# A nanobody against the molybdopterin synthase sulfur carrier subunit

The starting design is a 119-residue nanobody that sits across strands and neighbouring loops of its target, the amniote molybdopterin synthase sulfur carrier subunit.

Target sequence: MVPRCQVEILYFAKSAEITGVRSETISVPQEIKALQLWNEIETRHPGLADVRNQVIFAVRQEYVELGDQLLLLHSGDEIAIIPPISGG

Starting nanobody: EVQLLESGGGEVQPGGSLRLSCAASGFTVDDSGMSWYRQAPGKQREWVSVIDVGGSTFYAESVKGRFTISRDNAKNTLYLQMSSLRAEDTAVYYCAKLEVTDYRYRRYWGQGTLVTVKP

Co-folded model of the target and the binder:
């Protein structure tokens, strides 16, 4: 059984438009794969599926690929959902 | 200008209660996430509690069931009601406001108010 923690999600630009809020707090397992953390966020805001492959995901200001990376989170940690600037 | 001014700290016996206040100006307390943090001597600042824009409240495990965060929109004030206080709750308590824009975020801090739980 994995303890849970309270993390603050920051929604920038388009992601804030999709969610209707600029930030919110959610309870998540403190050990969680990056993709699973995204899935927790997307469940709360299904419209984020539209930008899943476009956003930069950051944990404590470090960019993280959405995948099987195991994250260790602490209560009060900041998770950023950042639309990419570059279109290529 | 965003300003946050904490008050209500002091000395209290174990098991006692205090209510901290954070008077806000330059914004309304219900338009952003508002938080309490604390910093004990020799330790890093730690998150204690938050009330989100929609009014949902969250707590660090160490204070859950003993602390209650609330806000009074008419007085533009954030509160932290603390009960069943313990020696490990001794710290400077800080009120904080989160601002998130399209491409950056910033946290504003008060000056802090000291809570001392006497052994």

CDR2 lies against target Glu24 and Thr25, while framework Trp47 rests on target Gln6, Ser75 and Gly76. CDR3 covers the target's nonpolar Leu10, Phe12 and Ala13 and its charged Glu8, Arg22 and Glu78. Numbering is sequential along each chain and follows no antibody scheme.

All structures and outcomes here are computed predictions, untested by experiment. Each mutant is made from, and compared with, the best design so far.

## p.Tyr105Lys

Lysine at CDR3 position 105 ranks far worse than the starting design. The original tyrosine lies against target Leu10, Phe12 and Glu78 and hydrogen-bonds to Gln61 and Glu78. The mutant cannot be placed reliably, which suggests that the starting interface depends on some of these contacts.

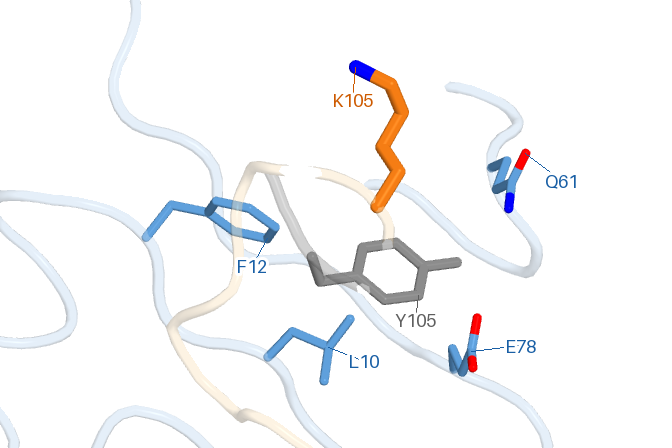
Close-up of p.Tyr105Lys overlaid on the earlier pose, with the old side chain gray, the new one orange, and target Leu10, Phe12, Gln61 and Glu78 blue. Dashes in these pictures mark polar contacts in a single prediction; the text counts only contacts that most of the models share.

## p.Phe58Tyr

Adding a hydroxyl to Phe58 in CDR2 is predicted to diminish binding sharply. The phenylalanine ring rests on target Thr25, whereas the tyrosine mutant has no dependable binding mode. The hydroxyl may lack room or a hydrogen-bond partner.

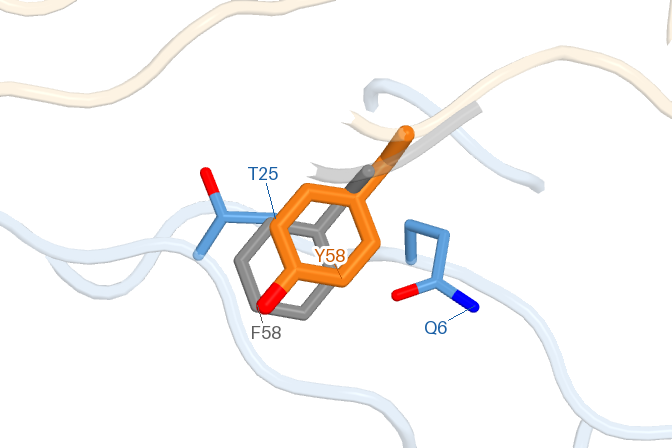
The p.Phe58Tyr mutation beside target Gln6 and Thr25.

## p.Asp102Gly

Glycine at CDR3 position 102 underperforms badly in silico. Asp102 forms a salt bridge with target Arg22 and sits against target Ala13, their backbones joined by a hydrogen bond. The mutant's placement is uncertain, probably because glycine removes the charge and loosens the loop.

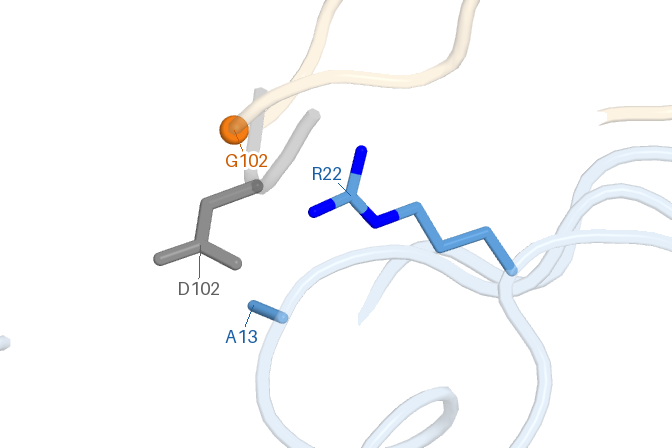
The p.Asp102Gly mutation with target Ala13 and Arg22.

## p.Arg107Asn

Replacing Arg107 in CDR3 with asparagine is expected to hurt greatly. The arginine forms salt bridges with target Glu8 and Glu78. A short, neutral amide cannot reproduce them, which may be why no convincing complex emerges.

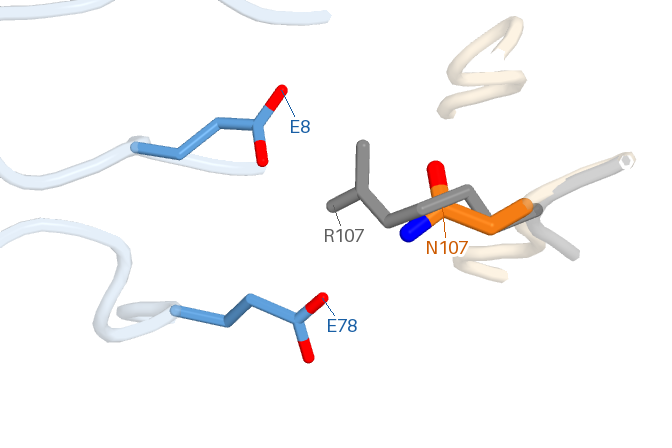
Overlay of p.Arg107Asn on the earlier pose, with target Glu8 and Glu78.

## p.Phe58Met

Methionine at CDR2 position 58 ranks much worse. The ring that meets target Thr25 is gone, and the nanobody's position becomes doubtful. Methionine is also nonpolar, so the flat, rigid shape of phenylalanine seems to matter.

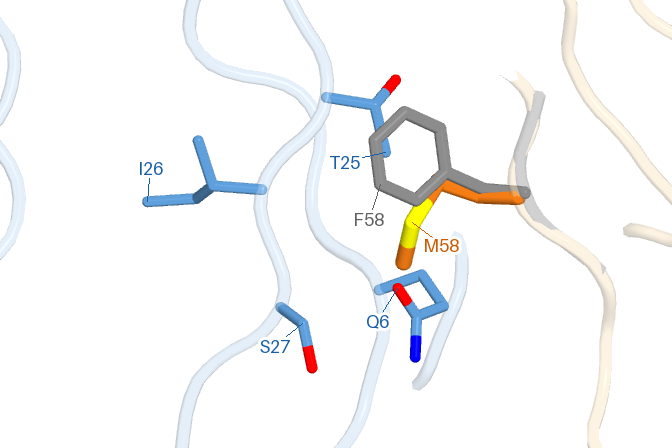
Overlay of p.Phe58Met on the earlier pose, with target Gln6, Thr25, Ile26 and Ser27.

## p.Tyr59Trp

Tryptophan at CDR2 position 59 outperforms the starting design in silico. The old and new side chains only graze target Gln6, so their direct contacts do not explain the gain. This mutant becomes the best design so far, and Trp59 is carried forward.

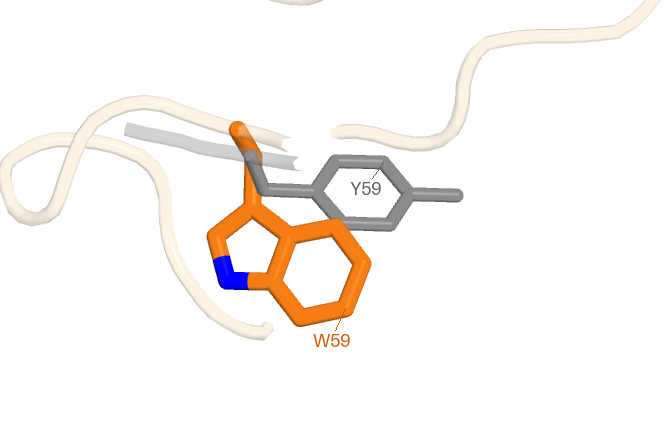
The p.Tyr59Trp mutation, with no target residue near enough to draw.

## p.Asp52Pro

Proline at CDR2 position 52 is predicted to diminish binding severely. Asp52 lies against target Glu24 and Thr25, hydrogen-bonding to the threonine's backbone and side chain. Proline has no polar side chain for those bonds and may distort the loop, either of which could explain why the mutant fails to dock convincingly.

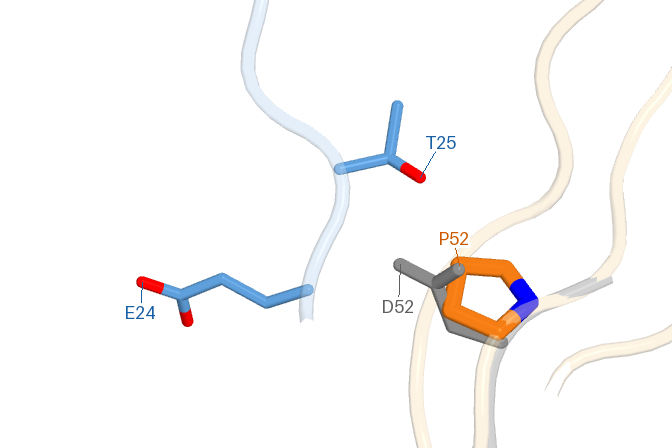
Overlay of p.Asp52Pro on the earlier pose, with target Glu24 and Thr25.

## p.Val100Ser

With serine at CDR3 position 100, the design ranks far worse. Val100 nestles against target Phe12 and Arg22, and its backbone hydrogen-bonds to that arginine. The mutant has no trustworthy placement. Serine could in principle keep the backbone bond, so lost nonpolar contact is the likelier cause.

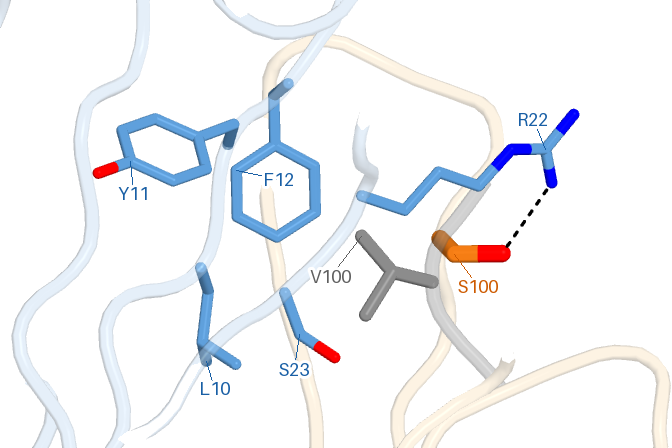
The p.Val100Ser mutation among target Leu10, Tyr11, Phe12, Arg22 and Ser23.

## p.Arg107Asn with Trp59 present

Asparagine at CDR3 position 107 again underperforms heavily in silico. The salt bridges to target Glu8 and Glu78 are lost, and the modelled complex is unreliable. Trp59 apparently cannot make up for the missing charge pairing.

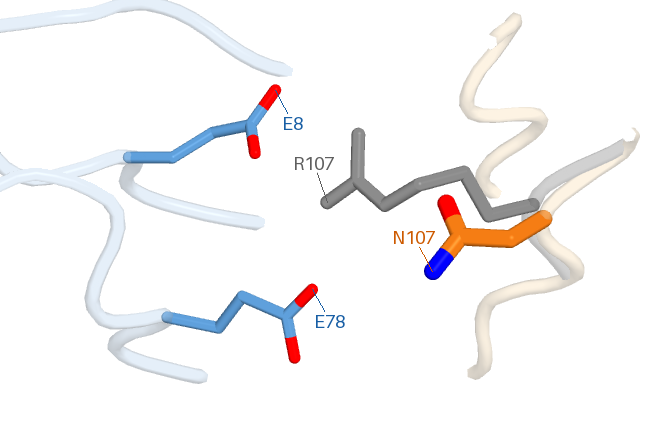
Overlay of p.Arg107Asn on the Trp59 design's pose, with target Glu8 and Glu78.

## p.Phe58Ser

Serine at CDR2 position 58 is expected to hurt severely. In the best design so far, Phe58 lies against target Gln6 as well as Thr25. A small polar side chain probably leaves that surface uncovered, and the prediction settles on no clear arrangement.

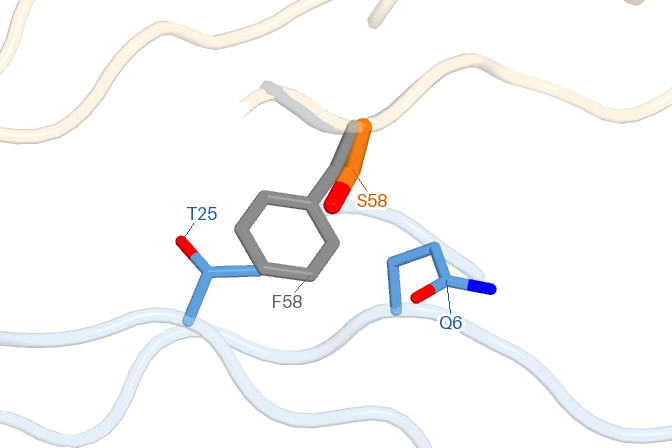
Overlay of p.Phe58Ser on the earlier pose, with target Gln6 and Thr25.

## p.Gly33Ser

Serine at CDR1 position 33 is predicted to boost binding. Glycine makes no consistent contact, whereas serine hydrogen-bonds to target Glu8. A small hydroxyl side chain plausibly suits this spot by reaching the carboxylate without crowding it. Ser33 joins Trp59 in the best design so far.

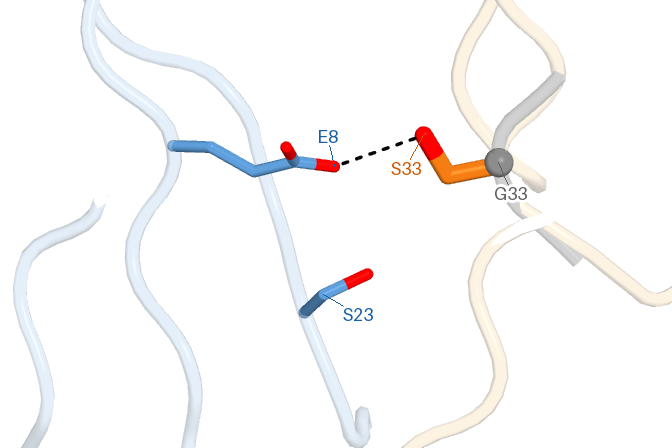
The p.Gly33Ser mutation near target Glu8 and Ser23.

## p.Tyr105Phe

Phenylalanine at CDR3 position 105 ranks about the same and is not kept. The hydrogen bonds to target Gln61 and Glu78 disappear, but the ring touches those residues and still covers target Leu10 and Phe12. The tyrosine hydroxyl therefore seems to contribute little here.

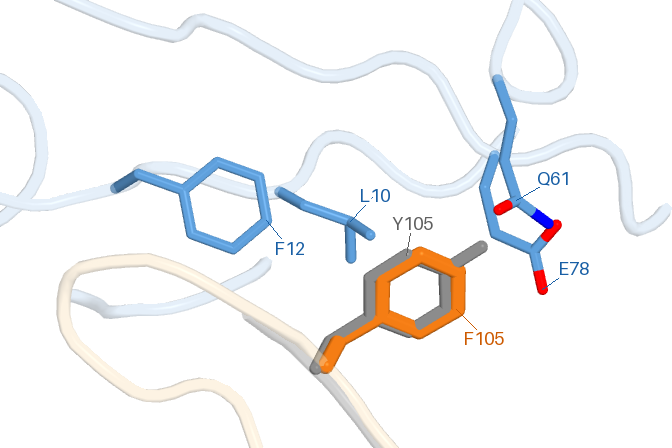
The p.Tyr105Phe mutation with target Leu10, Phe12, Gln61 and Glu78.

## p.Leu98Asn

Changing Leu98 in CDR3 to asparagine is expected to hurt a great deal. The leucine leans against target Glu8, and without it the nanobody finds no well-defined position. Although its neighbour is charged, this site appears to need nonpolar bulk, perhaps to fill the interface or support the loop.

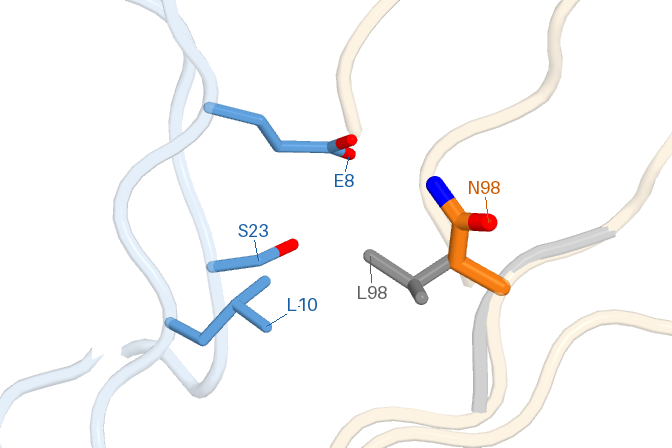
Overlay of p.Leu98Asn on the earlier pose, with target Glu8, Leu10 and Ser23.

## p.Arg104Val

Valine at CDR3 position 104 leaves the ranking essentially unchanged. Either side chain merely brushes target Phe12, which may explain why such a change in size and charge is tolerated. Arg104 stays.

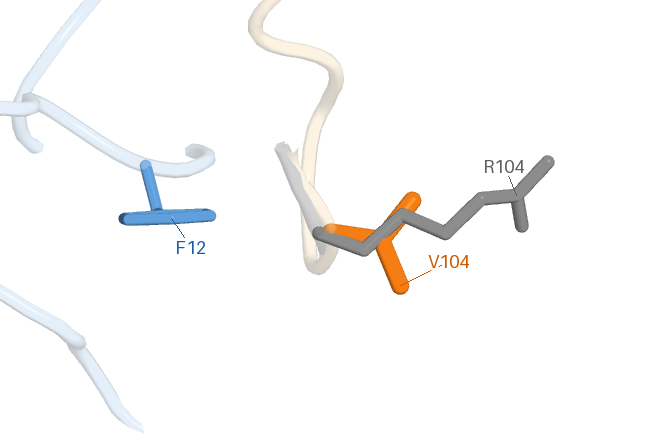
The p.Arg104Val mutation beside target Phe12.

## p.Ser33Thr

Threonine at CDR1 position 33 underperforms serine in silico. The hydrogen bond to target Glu8 gives way to one with target Ser23. The extra methyl group may turn the hydroxyl from a charged partner toward a less favorable neutral one. Ser33 is retained.

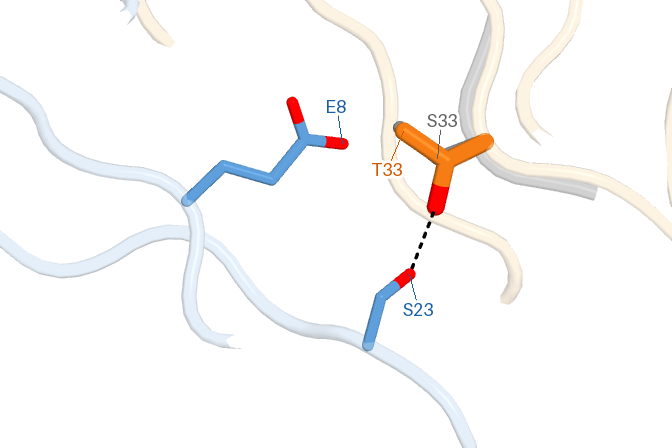
The p.Ser33Thr mutation near target Glu8 and Ser23.

## p.Arg107Gln

Glutamine at CDR3 position 107 ranks far worse. It reaches farther than asparagine but still cannot form salt bridges with target Glu8 and Glu78, and docking is again uncertain. Together, the amides point to a need for arginine's charge, and possibly its length.

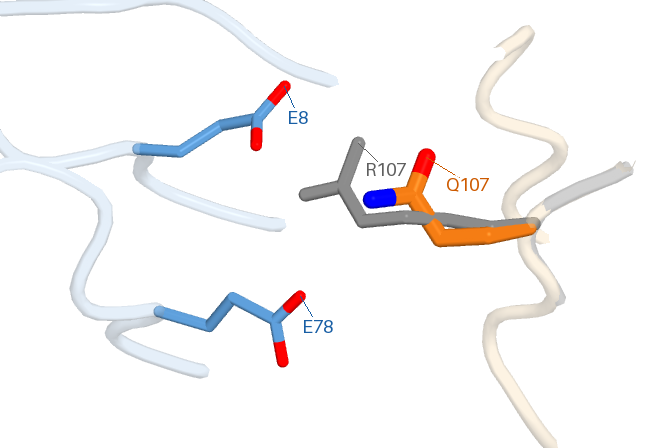
Overlay of p.Arg107Gln on the earlier pose, with target Glu8 and Glu78.

## p.Tyr105Lys with Ser33 and Trp59 present

On this background, lysine at CDR3 position 105 is expected to help, and it is kept. Like tyrosine, it lies along target Leu10 and Phe12, but it trades the hydrogen bonds to target Gln61 and Glu78 for a salt bridge with Glu78. Its hydrocarbon stem and charged tip seem to suit a nonpolar patch bordered by an acid.

The same mutation ranks far worse in the starting design. Ser33, Trp59 or both may steady the interface enough to allow the trade, but no mutant separates their roles.

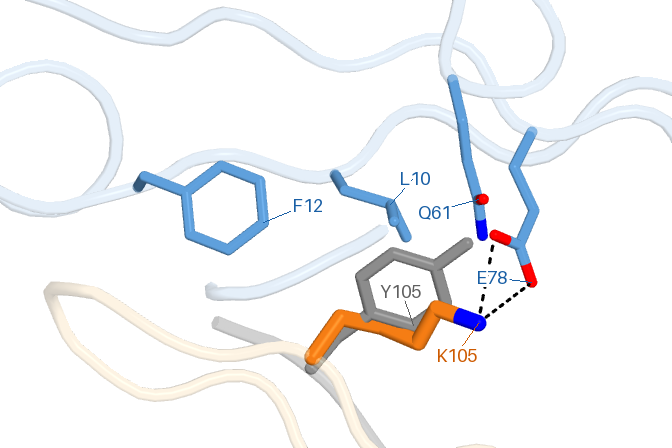
The p.Tyr105Lys mutation with target Leu10, Phe12, Gln61 and Glu78.

## p.Gly33Ser + p.Tyr59Trp + p.Tyr105Lys

This combination is the best overall. It ranks far better than the start, and its interface is predicted with confidence.

Final nanobody: EVQLLESGGGEVQPGGSLRLSCAASGFTVDDSSMSWYRQAPGKQREWVSVIDVGGSTFWAESVKGRFTISRDNAKNTLYLQMSSLRAEDTAVYYCAKLEVTDYRKRRYWGQGTLVTVKP

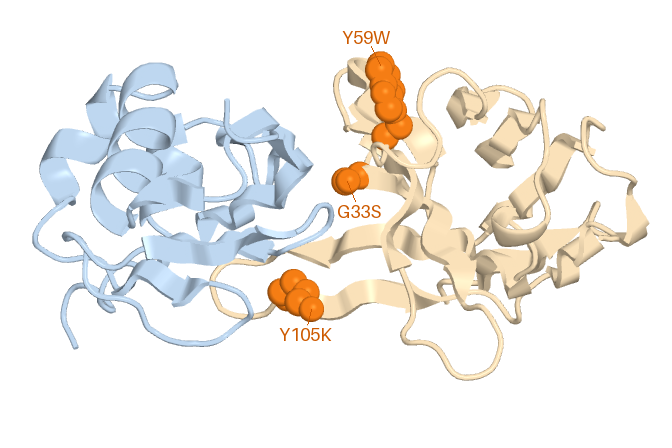
The whole final complex, with the target pale blue, the nanobody pale orange, and side chains that differ from the start as orange spheres.

## What this target wants from a binder

Around target Glu8 and Glu78, the predictions favor positive charge and hydrogen-bond donors: binder Arg107, a small Ser33 and, once Ser33 and Trp59 are present, Lys105. Position 105 also covers target Leu10 and Phe12, a job that tyrosine and phenylalanine do about equally well.

They also favor well-fitted nonpolar side chains on the binder: Phe58 against target Gln6 and Thr25, Leu98 against target Glu8, and Val100 against target Phe12 and Arg22. Binder Asp52 and Asp102 supply polar anchors to target Thr25 and Arg22, respectively. At the edge of the interface, tryptophan is preferred at binder position 59 for no evident reason, and position 104 accepts arginine or valine.

The binder changes that the predictions disfavor are neutral amides at 107, small polar residues at 58, 98 or 100, proline at 52 and glycine at 102. Even conservative swaps rank worse in places, as with tyrosine or methionine at 58 and threonine at 33. Position 105 shows that a ranking can reverse when the rest of the binder changes.